Changes to an antibody Fv against a DUF3757 protein

The target is a DUF3757 domain-containing protein from the Telluria group: MKLLPPTLCAATMALFQSMAGAAAVVPECPKSIQEKSIQILDAPSSWAAFVGSPLYLHGAAPMSGPPEQLGELADFKQKRGKNTWTSTYQLDGKFPEGKWLACTYGESDQVTLSQRLDDSIQVCTFTYRKGTHVGQNDIAIRCQ

The starting Fv, numbered sequentially along each chain, is: VH: QVQLQQWGAGLLKPSETLSLTCGVYGETLRIHSWSWVRQPPGKRLEWIGEITPRGRTDYHPSLKSRVTISLDMSKNQFSLNLTSVTAADTAVYFCARFNEFSSLNFDPWGQGTLVTVSS VL: DIQMTQSPSFVSASVGDRVTITCRASQGDGLIIAWYQQKPGKAPKLVIYANDILRSGVPSRFSGSGSGTEFTLTISSLQPEDFATYYCQHASRKTSFGQGTKLEIK

This is the structural model for those sequences.
């Protein structure tokens, strides 16, 4: 008597759940860039570099092309809620350099992390809430 | 720390062109948009316009026909030209970084340049 | 377009006083407001953004509040260095500012 492999049933259920659970890939901005992940390359001769504190997430927006290639922010509307404010970006136009998420760190947006978004995304809403550190915002991203 | 410093001629005759330059120090022009705002004596701040890193501009409708904002990436500077000035253009002119990523505010600002248009 | 109207135009107060400055929008819902301090001969400085968030380095005696079309900036215990003109801003791409409130020390 041959037993059916349990992995076949689990694989089918996992694939079904994965496909049914996602409308689009929605990356999350890292909440911080830890000081240990920051290196100062080419510090001036005879000087030692030391990074003593993390950079906290301050802003985020989708862009036409990546920040280092002078990407443009998508058109958006903002609205203030009770303890939040939101920015809703329209991503249904042409994006020949791709749709990119930019996450910015430090109160002056000194550092940017970016990654490519799924080309099928049509609209994203960024919901801001004041974080616990100076200049930090908690940012929830929902796209469809 | 980001600092904005501005320069240009402060005394003009009617019909001349106002020309101001803003130098940006401690940050590249490649991330934020950059704006000009003016303040007539004793009056409120008035937004003039903005320029994005790719050079896209947006201007206040009342000034659109006379205003040009430009970038110079190699010098890390941006500029304001306002043609055909009149006494109504007398104001302190400020450059400012416009924060589009979170809450649409101006921070930091240049030191300001008083532009007087003589009668 | 949304117009911002501040009141009062002038406040005369003593060190230690609580001061409240009001900014009223002509229309709108869910507006995002910033507040600026400007000392004579100087550029404006950002004090409050997103209605109630303090810019880093601004003393905690400053606070923002408000909803609908009415917004306030409050200084809980006035200090001599707080003498300035204060502006509200409807934060938008083609932004608009209030006419200002001049705060004078008695």
């Amino acid at each position: 008597m041959k037993l059916l492999p349990p992995t076949l049933c689990a694989a089918t259920m996992a694939l079904f759940q994965s496909m049914a659970g996602a409308a689009a890939v929605v990356p999350e901005c890292p909440k911080s860039i830890q000081e240990k992940s920051i290196q100062i390359l080419d510090a001036p001769s005879s000087w030692a570099a030391f990074v003593g504190s993390p950079l906290y997430l301050h802003g985020a927006a989708p862009m036409s092309g990546p920040p280092e290639q002078l990407g443009e922010l998508a058109d958006f509307k903002q609205k203030r809620g009770k303890n939040t404010w939101t920015s809703t970006y329209q991503l249904d136009g042409k994006f020949p350099e791709g749709k990119w998420l930019a996450c910015t760190y430090g109160e002056s947006d000194q550092v940017t992390l970016s990654q490519r978004l799924d080309d099928s995304i049509q609209v994203c809403t960024f919901t801001y809430r004041k974080g616990t550190h100076v200049g930090q915002n908690d940012i929830a991203i929902r796209c469809q | 720390q980001v600092q904005l410093q501005q320069w240009g001629a402060g005394l003009l005759k009617p019909s001349e062109t106002l020309s101001l330059t803003c130098g940006v120090y401690g940050e590249t022009l490649r991330i934020h948009s950059w704006s000009w705002v003016r303040q007539p004596p004793g009056k409120r701040l008035e937004w003039i316009g903005e320029i994005t890193p790719r050079g896209r501009t947006d201007y206040h409708p009342s000034l659109k026909s006379r205003v040009t904002i430009s970038l110079d990436m190699s010098k890390n500077q941006f500029s304001l030209n306002l043609t055909s000035v009149t006494a109504a253009d007398t104001a302190v002119y400020f450059c400012a970084r416009f924060n589009e990523f979170s809450s649409l505010n101006f921070d930091p600002w240049g030191q300001g340049t008083l532009v007087t248009v003589s009668s | 377009d949304i117009q911002m109207t501040q009141s009062p135009s002038f406040v005369s107060a003593s060190v230690g006083d609580r001061v409240t400055i009001t900014c009223r929008a002509s229309q709108g819902d869910g507006l995002i407001i910033a507040w600026y301090q400007q000392k004579p001969g100087k550029a404006p400085k950002l004090v409050i953004y997103a209605n109630d968030i303090l810019r880093s380095g601004v003393p905690s005696r400053f606070s923002g509040s408000g909803s609908g079309t009415e917004f306030t900036l409050t200084i809980s215990s006035l200090q001599p260095e707080d003498f300035a003109t204060y502006y509200c801003q409807h934060a938008s791409r083609k932004t608009s500012f209030g006419q200002g409130t001049k705060l004078e020390i008695k």

All structures and binding effects here are computed, not measured.

On changing heavy Thr52 to Ser, predicted binding is essentially unaffected. Both side chains hydrogen-bond to target Glu72, so the threonine methyl seems dispensable. The starting design remains the parent sequence, which only an improved variant replaces.

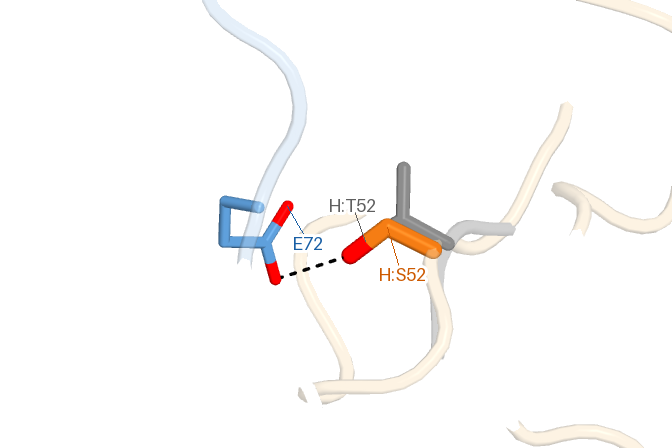
Heavy Thr52 to Ser beside target Glu72, with the old side chain gray, the new one orange and the target blue. These views use one predicted model apiece and draw its polar contacts as dashes; the text follows the consensus of the predictions, so the two can differ.

With light Gly30 to Asp, the binder is expected to bind about as tightly. The backbone hydrogen bond to target Arg80 survives, and the new side chain rests against target Lys79 and Arg80. Light Asp29 loses its salt bridge to that lysine, however, which may cancel the gain.

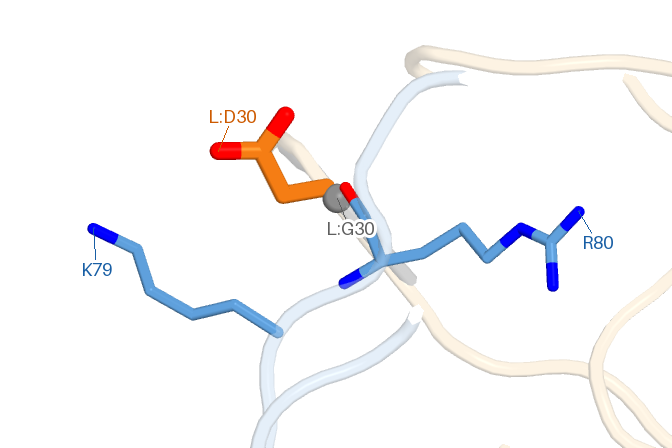
Light Gly30 to Asp, with target Lys79 and Arg80.

Light Leu31 to Tyr is a probable wash in the model. Either residue only grazes target Arg80, so the ring has little to work with. Elsewhere, contacts form with target Met63 and His58 while others with Lys79 lapse.

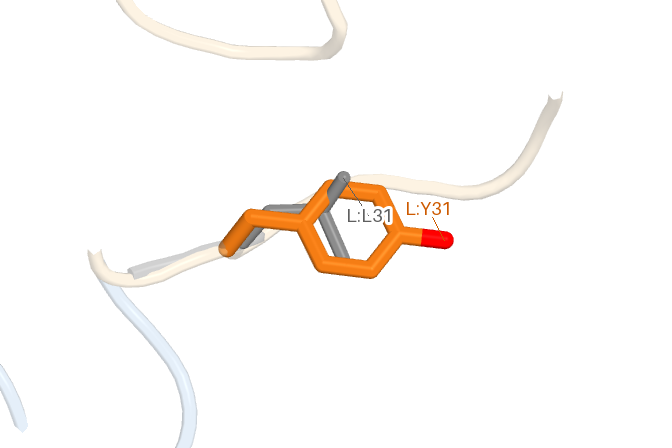
Light Leu31 to Tyr, with no target residue near enough to draw.

Here heavy Ser102 to Tyr lowers predicted binding. The tyrosine keeps the backbone hydrogen bonds to target Gln78 and Trp85 and the contact with Tyr128, while adding a hydrogen bond to target His58 and packing against His58 and Trp85. These contacts do not explain the loss.

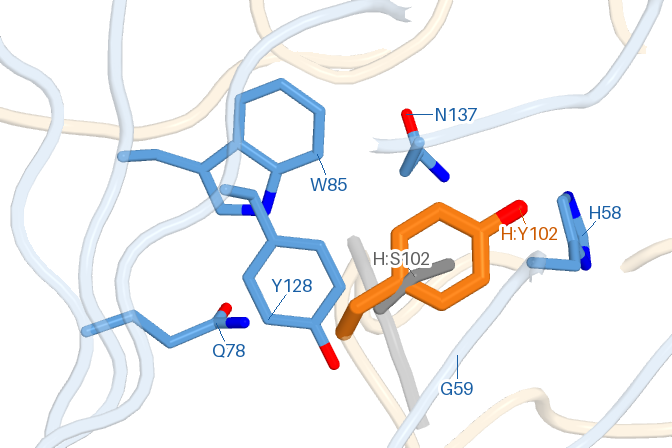
Heavy Ser102 to Tyr among target His58, Gln78, Trp85 and Tyr128.

Computed affinity following heavy Phe101 to Pro turns out lower. Phenylalanine lies against target Ala60, Ala61, Leu73 and Thr104; proline keeps the alanines and adds Gly59 but no longer reaches the other two. Heavy Ser102 also loses its backbone bond to target Gln78, so both lost reach and a constrained loop may contribute.

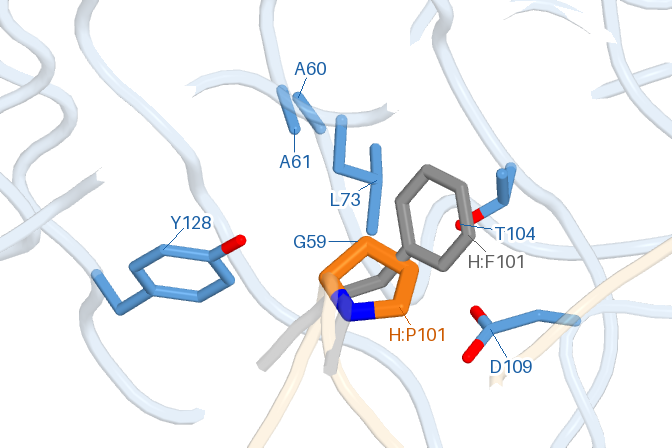
Heavy Phe101 to Pro, with target Gly59, Ala60, Ala61, Leu73 and Thr104.

As for light Gly30 to Thr, modelled binding is little affected. Threonine keeps the backbone bond to target Arg80 and touches Lys79, while the salt bridge from light Asp29 disappears. This looks like the same trade that aspartate makes.

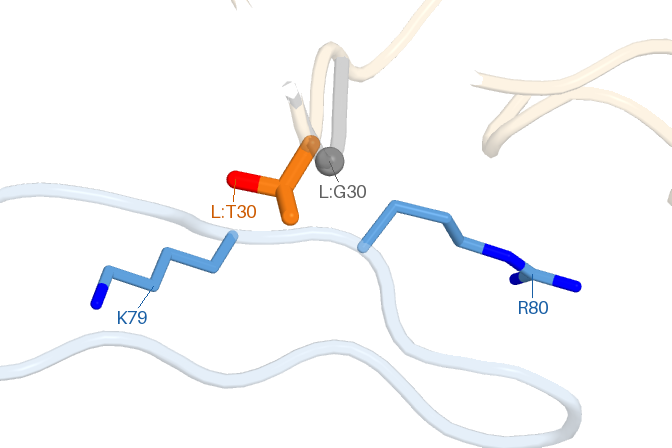
Light Gly30 to Thr beside target Lys79 and Arg80.

With heavy Ile31 to Thr, heavy Phe101 to His and light Gly30 to Pro, the binder is expected to bind far less tightly. The variant cannot be placed reliably on the target. Histidine may be too polar for the phenylalanine's patch, and proline may disturb the backbone pairing with target Arg80, but no single change can be blamed.

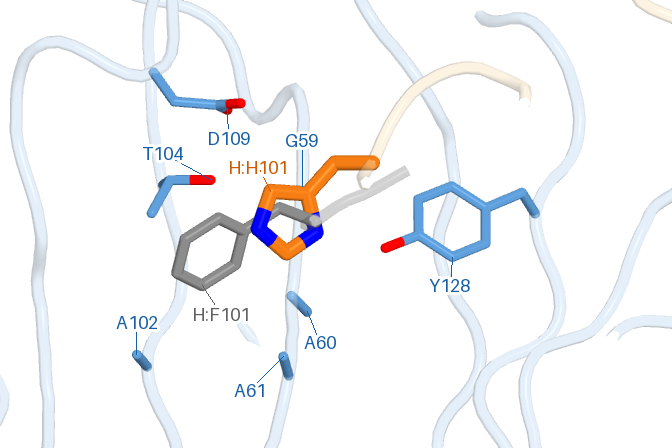
Heavy Phe101 to His, with target Ala60, Ala61, Thr104 and Tyr128.

Light Ala50 to Gln is a probable improvement in predicted binding. This CDR-L2 residue already bonds through its backbone to target Arg80 and leans on Trp85. Glutamine keeps both and adds a hydrogen bond to the tryptophan, which plausibly outweighs the one heavy Ser102 loses there. This variant becomes the parent sequence.

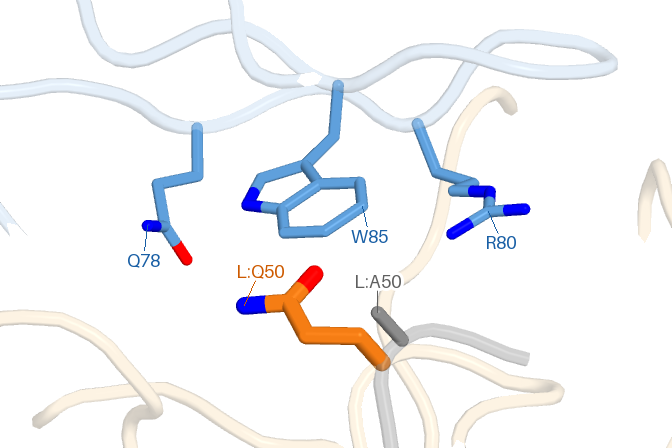
Light Ala50 to Gln, with target Gln78, Arg80 and Trp85.

Here heavy Phe101 to Trp keeps computed binding steady. The indole covers much the same surface, including target Ala61, Met63, Leu73, Ala102 and Thr104, and exchanges Ala60 for Asp109. This largely nonpolar patch apparently accepts a bigger ring without rewarding it, and phenylalanine stays.

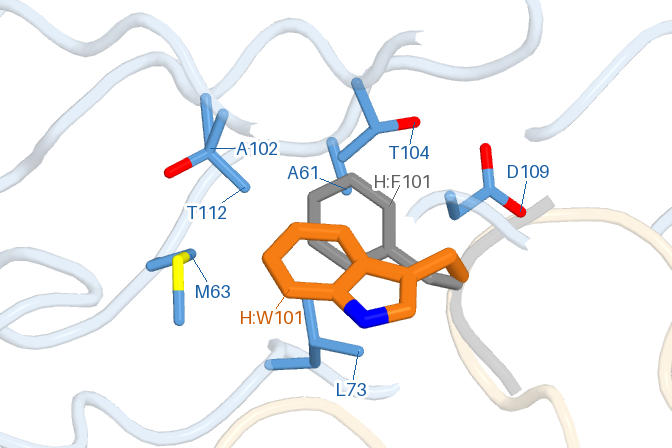
Heavy Phe101 to Trp among target Ala61, Met63, Leu73, Thr104 and Asp109.

Predicted affinity following heavy Ile31 to Leu turns out higher. In CDR-H1, isoleucine just brushes target Thr112, and leucine brushes Pro67 and Asp109 as well. Such light contact explains little, so the benefit may be indirect: heavy Arg97 gains a hydrogen bond to the backbone of target Ser108, and heavy Ser102 again meets target Tyr128. The leucine is carried forward.

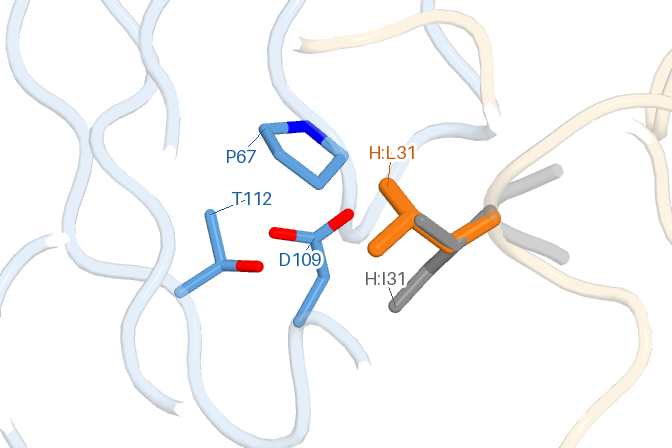
Heavy Ile31 to Leu near target Pro67, Asp109 and Thr112.

On changing heavy Phe101 to Ser, predicted binding suffers badly. Serine hydrogen-bonds to target Asp109 but gives up the packing against target Ala61, Met63, Leu73 and Thr104, along with a backbone bond to Tyr128. A small polar group seems a poor substitute for a ring covering nonpolar surface.

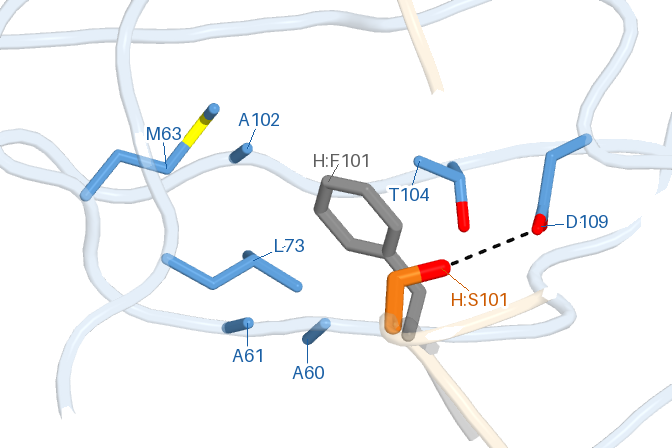
Heavy Phe101 to Ser, with target Ala61, Met63, Leu73, Thr104 and Asp109.

With heavy Pro53 to Ile, light Gly30 to Asn and light Ser56 to Pro, the binder is expected to bind much less tightly. In the parent sequence these positions meet target Leu70, Arg80 and Glu107 respectively; the variant gives no trustworthy complex to compare. Proline lacks the hydroxyl and backbone NH that let light Ser56 bond to the glutamate, making it a suspect, though the changes are not separated.

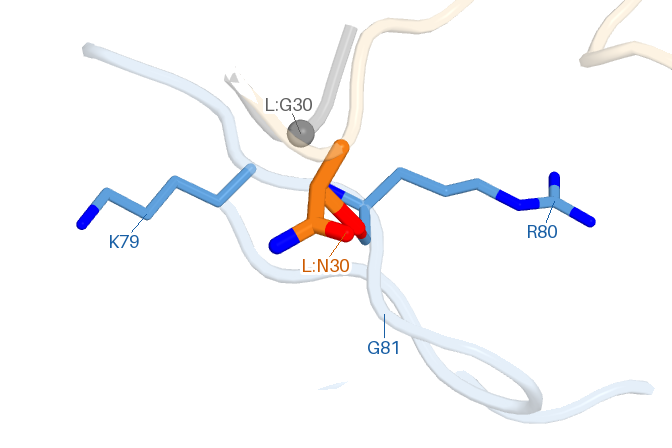
Light Gly30 to Asn, with target Lys79, Arg80 and Gly81.

Heavy Phe98 to Leu, heavy Ser103 to Ala and light Gln50 back to Ala together make a probable improvement in the model. Heavy position 98 has no persistent target contact either way. Heavy Ala103 settles against target Trp85, where serine had no lasting contact, while light Ala50 gives up the hydrogen bond to that tryptophan but still touches it.

Heavy Phe101 also gains contact with target Gly59 and Asp109 and a backbone bond to Ala60, although CDR-H2 loses some contact with target Gln69 and Leu70. CDR-H3 may be seating better, but the credit belongs to the set, and all three changes enter the parent sequence.

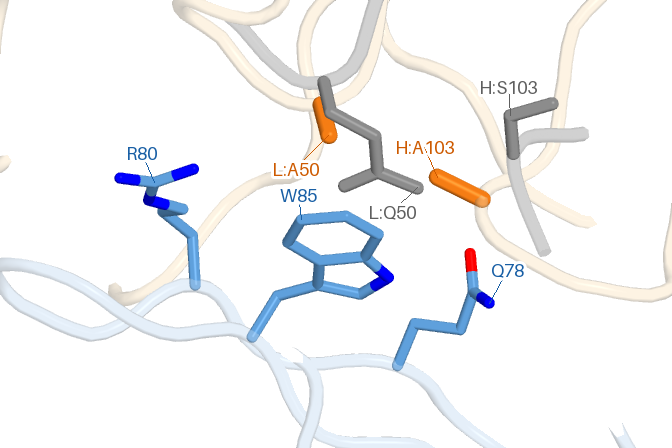
Light Gln50 to Ala and heavy Ser103 to Ala, with target Gln78, Arg80 and Trp85.

Here heavy Ala103 to Tyr lowers modelled binding. Tyrosine stays on target Trp85, reaches His58 and hydrogen-bonds to Asn137, but heavy Ser102 loses both its packing and its hydrogen bond with that histidine. The ring may be displacing a more useful neighbour.

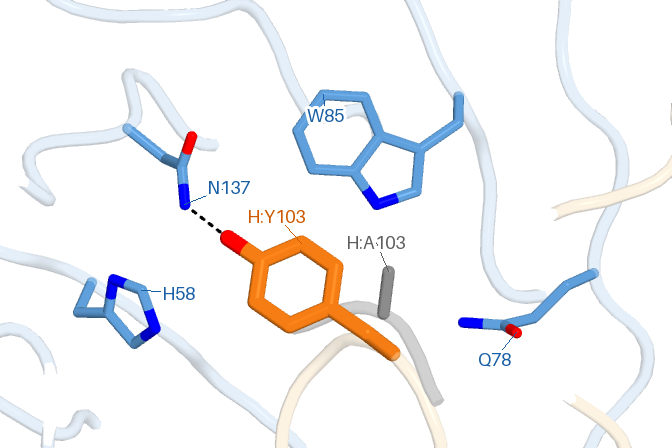
Heavy Ala103 to Tyr among target His58, Gln78, Trp85 and Asn137.

Computed affinity following heavy Arg54 to Glu, heavy Phe101 to Tyr and light Ile32 to Gly turns out far lower. No dependable binding mode emerges, so we can only reason from the old contacts. Glutamate reverses the charge that paired with target Glu97, tyrosine brings a hydroxyl to a mostly nonpolar patch, and glycine removes a side chain lying against target Gln78, Arg80 and Trp85. Any of these could contribute.

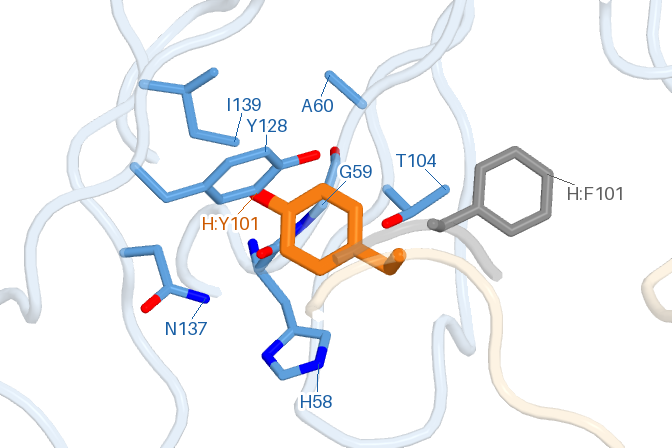
Heavy Phe101 to Tyr laid onto the parent sequence's pose, with target His58, Ala60, Thr104 and Tyr128.

On returning heavy Leu31 to Ile, predicted binding is essentially unaffected. Leucine by now rests on target Thr112, whereas isoleucine only skims Asp109, and nearby contacts are both gained and lost. Leucine stays, but its earlier advantage appears to depend on the surrounding sequence.

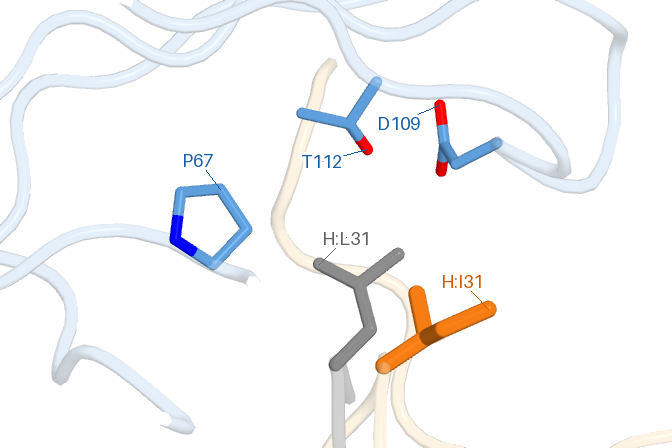
Heavy Leu31 to Ile near target Pro67, Asp109 and Thr112.

With light Asp52 to Asn, the binder is expected to bind about as tightly. The salt bridge to target Arg80 becomes a hydrogen bond, suggesting that a neutral polar partner suffices. The parent sequence keeps aspartate.

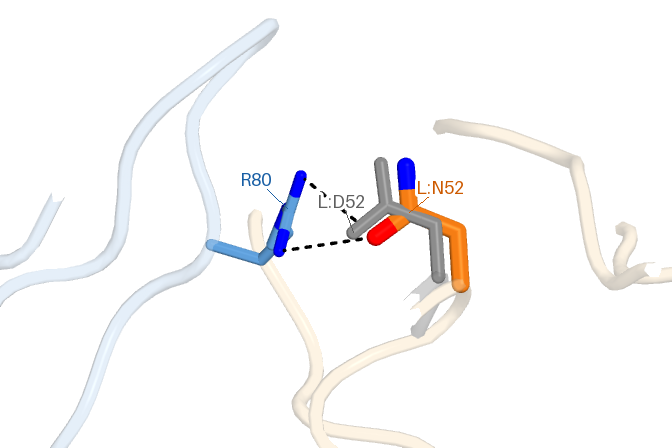
Light Asp52 to Asn beside target Arg80.

The best design overall carries heavy Ile31 to Leu, Phe98 to Leu and Ser103 to Ala, with the light chain back as it began. It has a confidently modelled interface and is predicted to bind far better than the start.

Its sequence is: VH: QVQLQQWGAGLLKPSETLSLTCGVYGETLRLHSWSWVRQPPGKRLEWIGEITPRGRTDYHPSLKSRVTISLDMSKNQFSLNLTSVTAADTAVYFCARLNEFSALNFDPWGQGTLVTVSS VL: DIQMTQSPSFVSASVGDRVTITCRASQGDGLIIAWYQQKPGKAPKLVIYANDILRSGVPSRFSGSGSGTEFTLTISSLQPEDFATYYCQHASRKTSFGQGTKLEIK

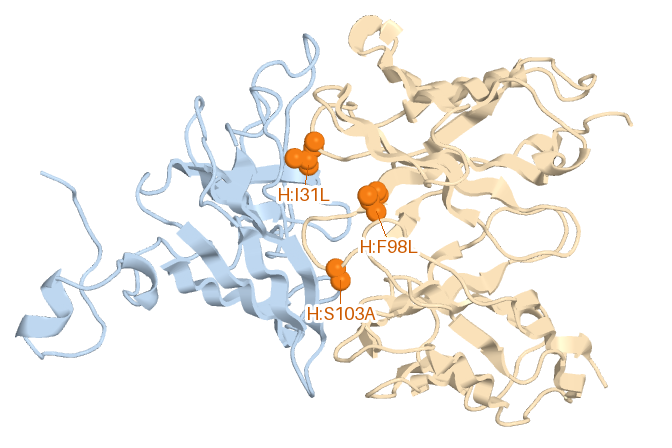
The final complex, with the target pale blue, the binder pale orange and side chains that differ from the start as orange spheres.

What the predictions favor, above all, is a large hydrophobic aromatic at heavy 101, covering target Ala61, Met63, Leu73 and Thr104. Phe and Trp both serve, whereas Pro and especially Ser cost predicted binding. Beside it they favor small residues, Ser at heavy 102 against target His58 and Ala at heavy 103 against target Trp85; tyrosine at either does worse despite making more contacts of its own. Heavy Ala103 and Leu98 show a gain only as part of a set, and the value of heavy Leu31 seems conditional.

Around this core, the modelled interface pairs heavy Arg54 and Arg56 with target Glu97 and Glu72, puts a hydroxyl at heavy 52, lays hydrophobic light Ile32 on target Trp85 and bonds light Ser56 to target Glu107. Target Arg80 accepts Asp or Asn at light 52 and a backbone partner of Gly, Asp or Thr at light 30. The predictions disfavor combinations that put proline at light 30 or 56, or that reverse the charge at heavy 54 while stripping light 32, although none of those changes is tested alone.